Student: Which surface does this minibinder cover on its target, a bacterial DUF1330 domain-containing protein?

Target: MLFLYIENVNNLNMKKGYWNGQVFEIKNEEKWNNYLSKYTEIAKKHLENNTGNFVPIFAGQPMGKIQGANLMFAALVEFNSLQEALDCFKGEEYQSAFAELGENPEEAVIRNLSIFEGG

Starting binder: HRMLERLAALLESMRERVEERKEEIEEDEDLDEEEKEKKIERIDRAFRTMKNAFEAFLIFRERYGDTRPEKAEAYARFVYSIMQRQYNYVER

Modelled complex:
């Protein structure tokens, strides 16, 4: 009884976390490539281990511009929870990758990176 | 199928180009040892990035390719753009 109740409550309260990335311009290719090298290792590790985190549920390039800034590409990455998404962002592995963009990341890449809880 | 063949061909092309670039760098008499080491590190990093992106796509495709084929196709095109950018970076 209690085990089934706990399991059902956990299932009802499991909302996913998301990273939404939109890249508009790469200004420093070397810094971006250093970041991407570390990022792709993190992402591959999560997929290999089937952790449920770092799952690219959307990634792609626009077919063309309808309105607004010229988007190079965007990605939506899923995590088991908002807390898992936050923990990954704050974690040592991702912060090591993020540091590759330098003290002023906007000098390396013009992008939006946002973290959301889904519904 | 067709995108997967393109990705694999690009990775093989990159492997060959990386070996050529390393030889060119090692034989360049205008570069000191520190400059050679830095250039080789750039090239190895670019190849590793390309390989990681390709392998992540293979895992994604195996797991989701049958149930979400349109997402696998979009991801393959995205991975191709990453890989092409790394190839062009090594050419510099």
């Amino acid at each position: 009884m209690l085990f089934l109740y706990i399991e059902n409550v956990n299932n009802l309260n499991m909302k996913k976390g998301y990273w939404n990335g939109q890249v508009f311009e790469i200004k420093n290719e070397e810094k971006w490539n250093n970041y991407l090298s570390k990022y792709t290792e993190i992402a591959k590790k999560h997929l290999e281990n089937n952790t449920g985190n770092f799952v690219p549920i959307f990634a792609g390039q626009p077919m063309g511009k309808i309105q607004g800034a010229n988007l190079m590409f965007a990605a939506l990455v899923e995590f088991n929870s908002l807390q898992e998404a936050l923990d990954c962002f704050k974690g040592e592995e991702y912060q090591s990758a993020f540091a590759e963009l330098g003290e002023n990341p906007e000098e390396a890449v013009i992008r939006n990176l946002s973290i959301f809880e889904g519904g | 199928h067709r995108m997967l063949e393109r990705l694999a061909a690009l990775l093989e092309s990159m492997r060959e180009r990386v070996e050529e670039r390393k030889e060119e760098i090692e034989e360049d008499e205008d570069l000191d040892e520190e400059e050679k080491e830095k250039k080789i590190e750039r090239i190895d990093r670019a190849f590793r990035t390309m390989k990681n992106a390709f392998e992540a796509f293979l895992i994604f495709r195996e797991r989701y390719g049958d149930t979400r084929p349109e997402k696998a196709e979009a991801y393959a095109r995205f991975v191709y753009s990453i890989m092409q950018r790394q190839y062009n970076y090594v050419e510099r």

Tutor: Its second and third helices cover a largely polar helical face and neighbouring, more hydrophobic strands. All structures and binding effects here are computed estimates that await experimental confirmation.

Student: Does the first trial, binder mutations E55→K + S81→T, affect binding?

Tutor: It seems to: predicted binding weakens. Binder E55 forms a salt bridge with target K44, whereas lysine only rests against it, pairing like charges. That is the likelier cause, since position 81 grazes target Q61 either way. The starting binder remains the working design.

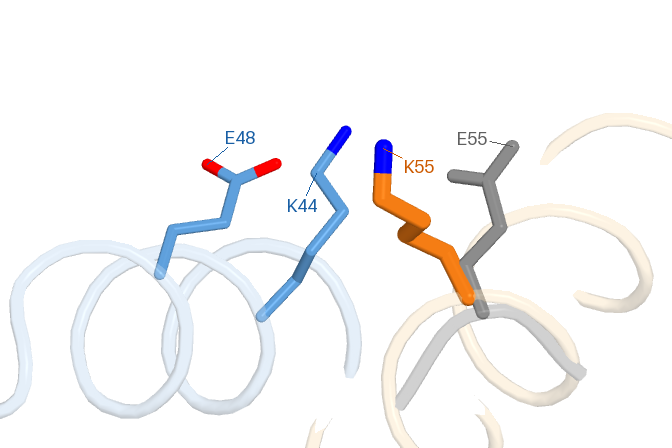
E55→K near target K44 and E48, with the old side chain gray, the new one orange and target residues blue. Dashes in these pictures mark polar contacts in a single prediction; the text goes by what most predictions agree on, which may be fewer bonds.

Student: Characterise the effect of R45→K + N52→L.

Tutor: Unfavourable: modelled binding suffers. Lysine loses the arginine's hydrogen bond to target N34. Leucine still lies against target T40 and E41 but cannot keep the asparagine's hydrogen bond to target K44. Either loss could matter.

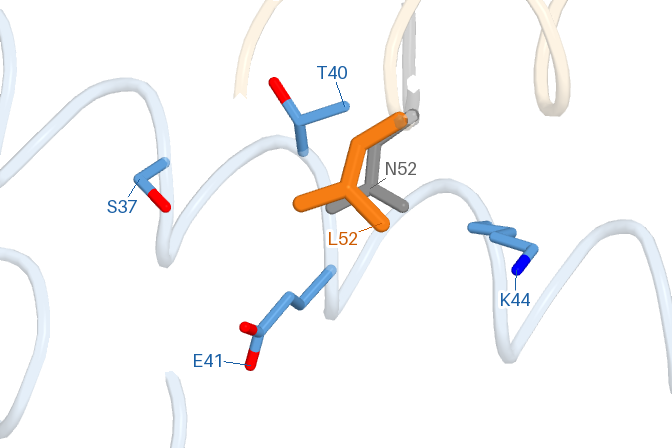
N52→L beside target S37, T40, E41 and K44.

Student: Predict which way R45→E + A56→L shifts affinity.

Tutor: Downward; it is predicted to drop sharply. Glutamate touches target N34 without the hydrogen bond and brings negative charge to an already acidic helix. Leucine reaches target A43, while binder R63 loses its hydrogen bond to the target L47 backbone. The blame cannot be divided here.

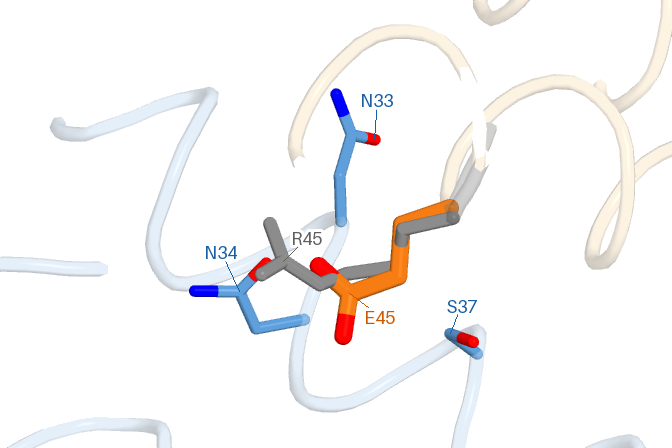
R45→E beside target N33, N34 and S37.

Student: What does N52→K + F60→L do to affinity?

Tutor: It greatly reduces predicted affinity. Binder N52 originally sits among target T40, E41 and K44, and binder F60 against target P56. The variant cannot be placed reliably, so there are no new contacts to explain the result.

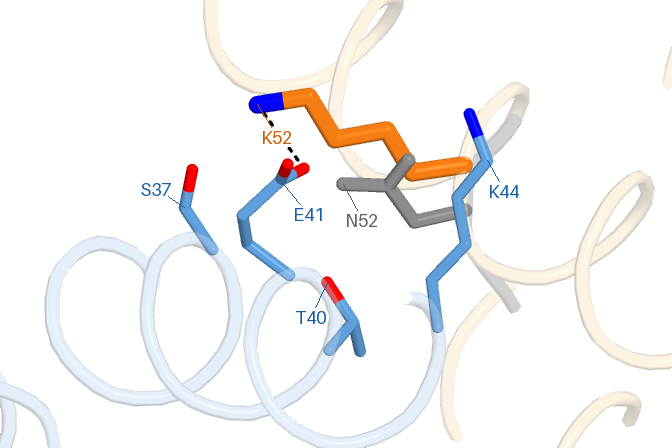
N52→K with target S37, T40, E41 and K44.

Student: Relative to the working design, would R45→I + A74→S be expected to raise or lower binding?

Tutor: Raise it, the predictions suggest, and both mutations are kept. Isoleucine rests on target N34 without a hydrogen bond. Serine's hydroxyl bonds to the backbone of target A59, which alanine hardly reaches. Binder N52 also gains a hydrogen bond to target T40, although binder R48 loses its salt bridge to target E41. Either mutation may drive the gain.

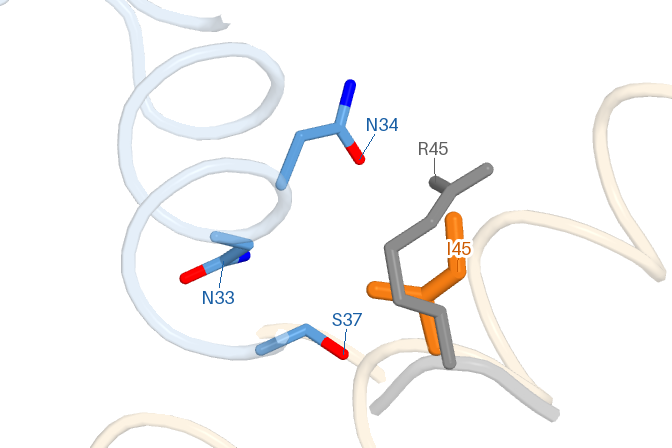
R45→I beside target N33, N34 and S37.

Student: Tell me whether R48→Q + K71→Y affects binding.

Tutor: It doesn't appear to in the predictions, so the working design stands. Position 48 only brushes target S37 with either side chain, and tyrosine leans on target I57 as lysine does.

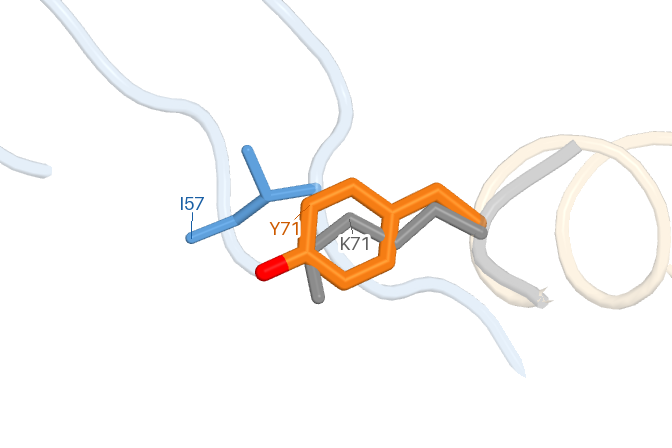
K71→Y beside target I57.

Student: How would you characterise E55→F + Y64→H?

Tutor: Unfavourable: computed binding suffers. Phenylalanine touches target K44 but cannot pair with its charge, and histidine lacks the tyrosine's steady contact with target V55. Both trials that remove this salt bridge fare worse, suggesting that it matters.

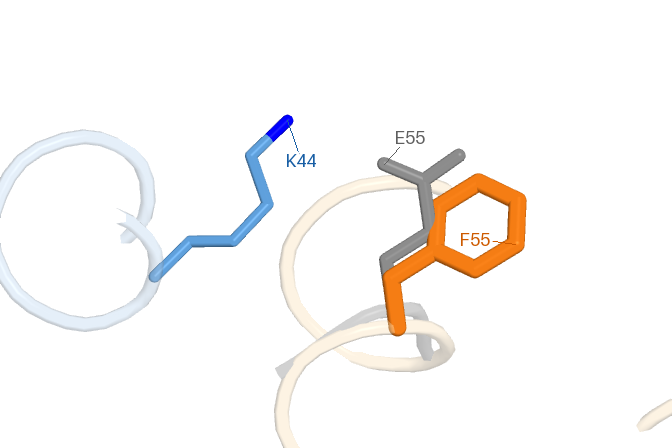
E55→F beside target K44.

Student: In which direction does I45→Q + T49→N move affinity?

Tutor: Downward; a large drop is predicted. Glutamine adds a hydrogen bond to target N34, and asparagine one to the target N33 backbone. However, position 49 loses contact with target L36, and binder N52 loses its bond to target T40. The new bonds may not repay the lost contacts and the cost of stripping water from two amides.

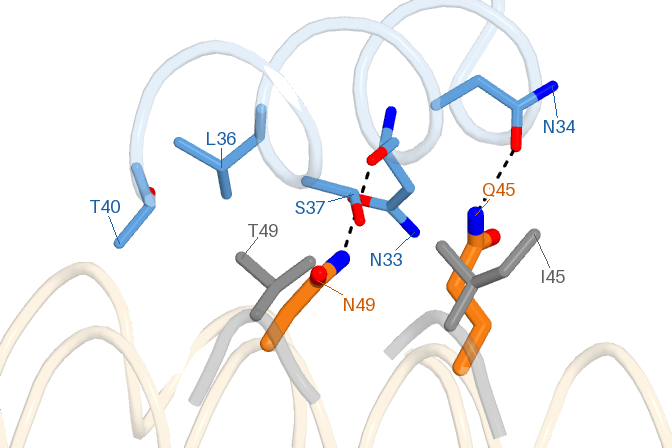
I45→Q + T49→N among target N33, N34, L36, S37 and T40.

Student: What happens to affinity with R42→Q + Q86→M?

Tutor: It is predicted to rise, and both join the working design. Position 42 trades a salt bridge with target E30 for a hydrogen bond to target N34. Methionine replaces a hydrogen bond to target N33 with packing, and binder I45 now meets that residue too. Snug nonpolar contact may suit this patch despite its polarity.

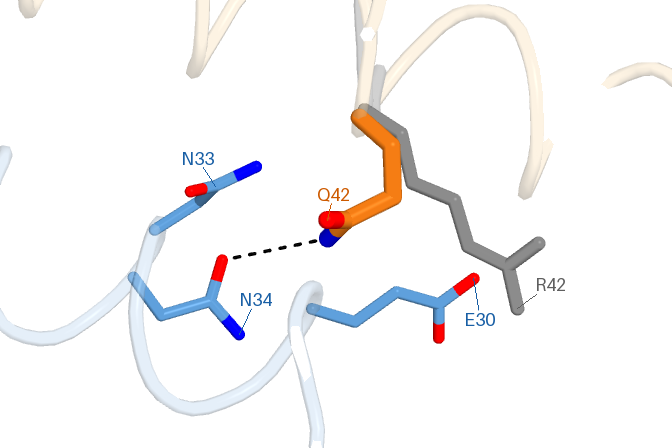
R42→Q beside target E30, N33 and N34.

Student: Would T49→V + F60→Y be expected to raise or lower binding?

Tutor: Raise it, by prediction, so both carry forward. Valine resembles threonine with a methyl replacing the hydroxyl, and keeps the contacts with target L36 and S37. Tyrosine preserves the ring's contact with target P56 and adds a hydrogen bond to its backbone. Each plausibly refines an existing fit.

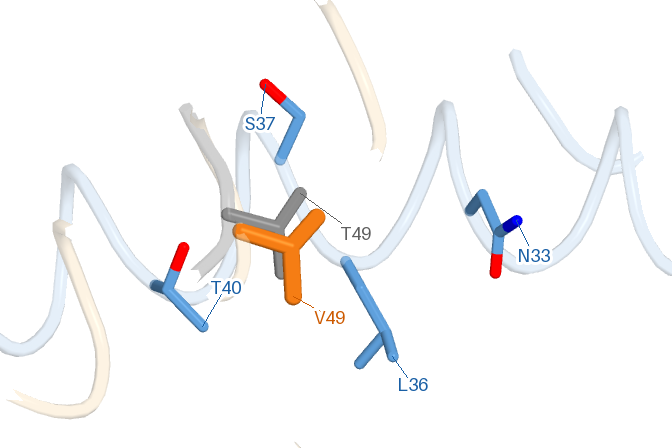
T49→V among target N33, L36, S37 and T40.

Student: Does V49→T + R63→F affect binding?

Tutor: It seems to: modelled binding weakens greatly. Threonine keeps the same neighbours but returns a hydroxyl beside hydrophobic target L36. Phenylalanine still meets target N50 but cannot donate the arginine's hydrogen bond to the target L47 backbone. Both may contribute.

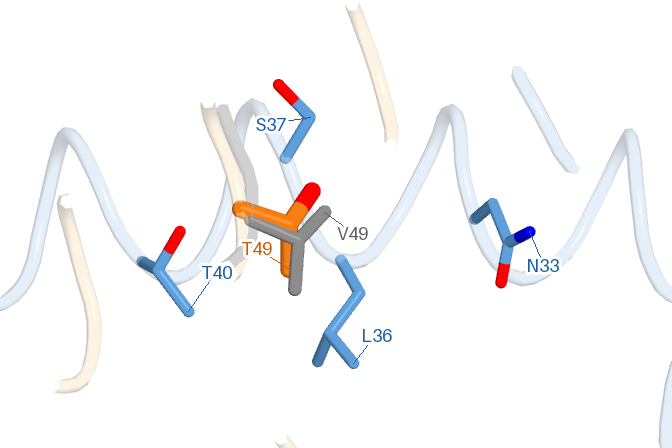
V49→T among target N33, L36, S37 and T40.

Student: Characterise the effect of F78→L + Y89→F.

Tutor: Neutral: predicted binding is about the same, and neither is kept. Leucine covers target A59 and F73 as the ring does, adding target G60. Phenylalanine at 89 stays against target E29 and adds E30, so the tyrosine's hydroxyl looks dispensable.

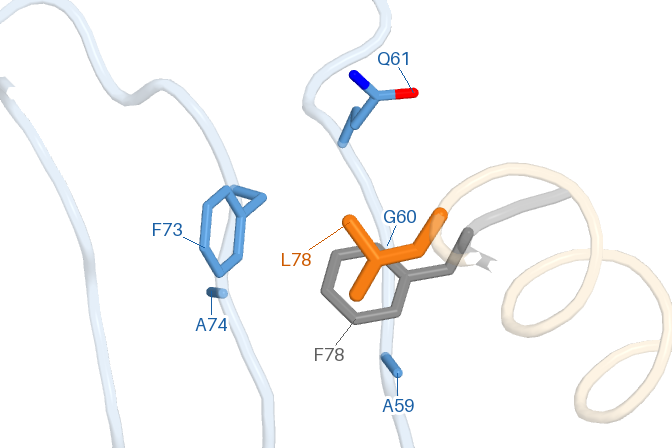
F78→L near target A59, G60, Q61, F73 and A74.

Student: Predict how R68→L + F78→L shifts affinity.

Tutor: Downward; it is expected to fall steeply, and no reliable bound arrangement emerges. Since F78→L is tolerated in the previous trial, suspicion falls on R68→L. Yet that binder loop arginine only skims target V55, P56 and I57, so its contacts don't explain the loss.

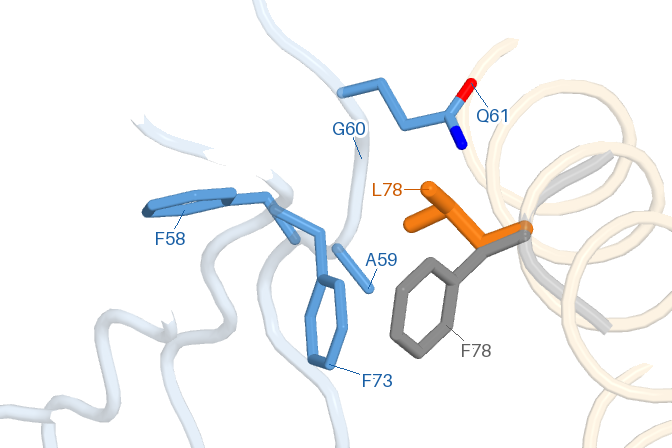
F78→L, laid onto the earlier design's pose, near target F58, A59, G60, Q61 and F73.

Student: What does R48→F + N52→H do to affinity?

Tutor: It reduces computed affinity severely. In the working design, binder N52 hydrogen-bonds to target T40, E41, K44 and the S37 backbone. The bulkier histidine merely touches target K44. Losing that network probably outweighs phenylalanine's closer contact with target S37.

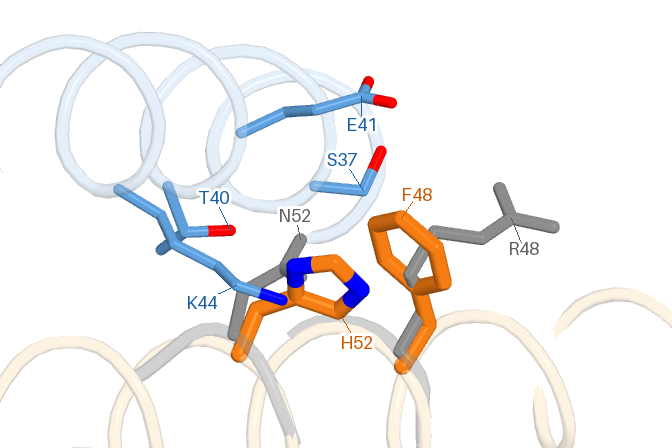
R48→F + N52→H beside target S37, T40, E41 and K44.

Student: Against the working design, is A56→L + R63→K predicted to raise or lower binding?

Tutor: Neither; expected binding is unchanged, so the pair is left out. Leucine extends alanine's contact with target K44 to T40 and A43, while lysine bonds to target N50 instead of the L47 backbone. Binder N52 and S74 lose hydrogen bonds to the target backbone, perhaps cancelling any gain. Leucine's tolerance here also points toward R45→E as the trouble in their earlier pairing.

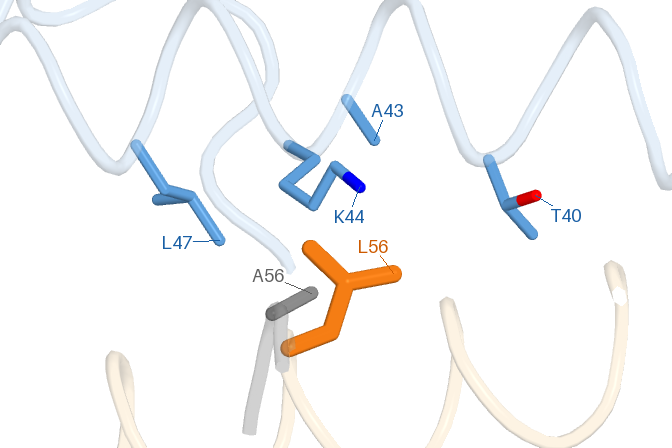
A56→L among target T40, A43, K44 and L47.

Student: Tell me whether A56→I + Y89→L affects binding.

Tutor: It seems to: predicted binding weakens. Isoleucine reaches target T40, A43 and L47 as well as K44, but binder N52, Y60 and S74 all lose bonds to the target backbone. Leucine at 89 scarcely reaches target E29, where tyrosine rests. Branched bulk at 56 may shift the binder, or the missing ring may matter.

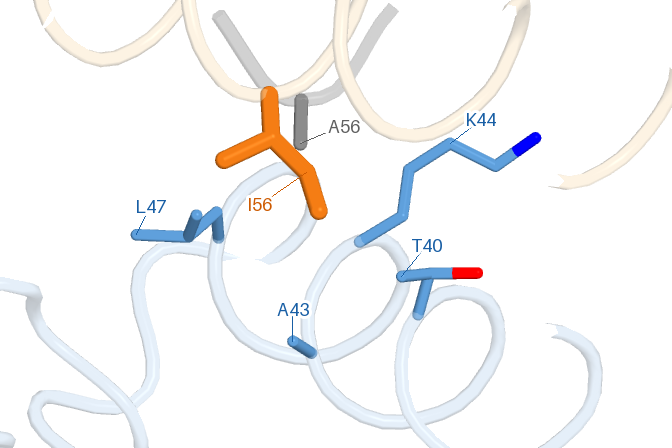
A56→I among target T40, A43, K44 and L47.

Student: Which design is best overall?

Tutor: The one carrying R42→Q + R45→I + T49→V + F60→Y + A74→S + Q86→M. It is predicted to bind far better than the start, with a confidently modelled interface.

Final binder: HRMLERLAALLESMRERVEERKEEIEEDEDLDEEEKEKKIEQIDIAFRVMKNAFEAFLIYRERYGDTRPEKAESYARFVYSIMQRMYNYVER

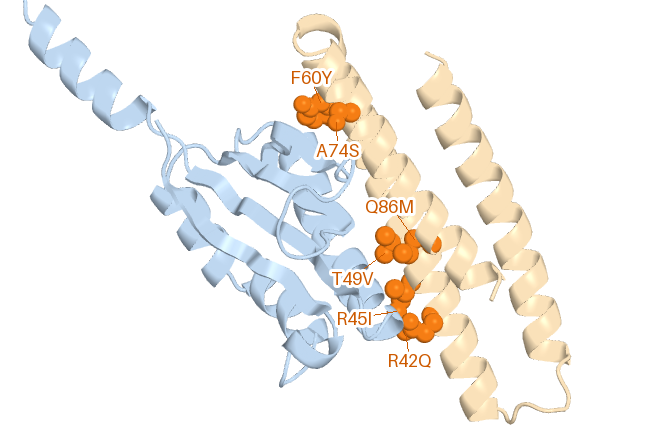
The final complex, with the target pale blue, the binder pale orange and side chains that differ from the start as orange spheres.

Student: What does this target want from a binder?

Tutor: The mutations come in pairs, so individual preferences are inferences. Along the target's helical face, the predictions favour binder N52 as a compact hydrogen-bonding hub, E55 opposite target K44, and a donor such as binder R63 near target L47 and N50. They favour nonpolar binder I45, V49 and M86 against the target stretch from N33 to S37, with binder Q42 bonding to target N34.

On the strands, they favour the hydroxyls of binder Y60 and S74 bonding to the target backbone at P56 and A59, and a hydrophobic side chain at binder 78. They also support keeping binder R68 and a ring at 89. They disfavour replacing binder N52, removing the acid at 55, putting polar groups at 45 and 49, and adding bulk at 56 that costs hydrogen bonds elsewhere.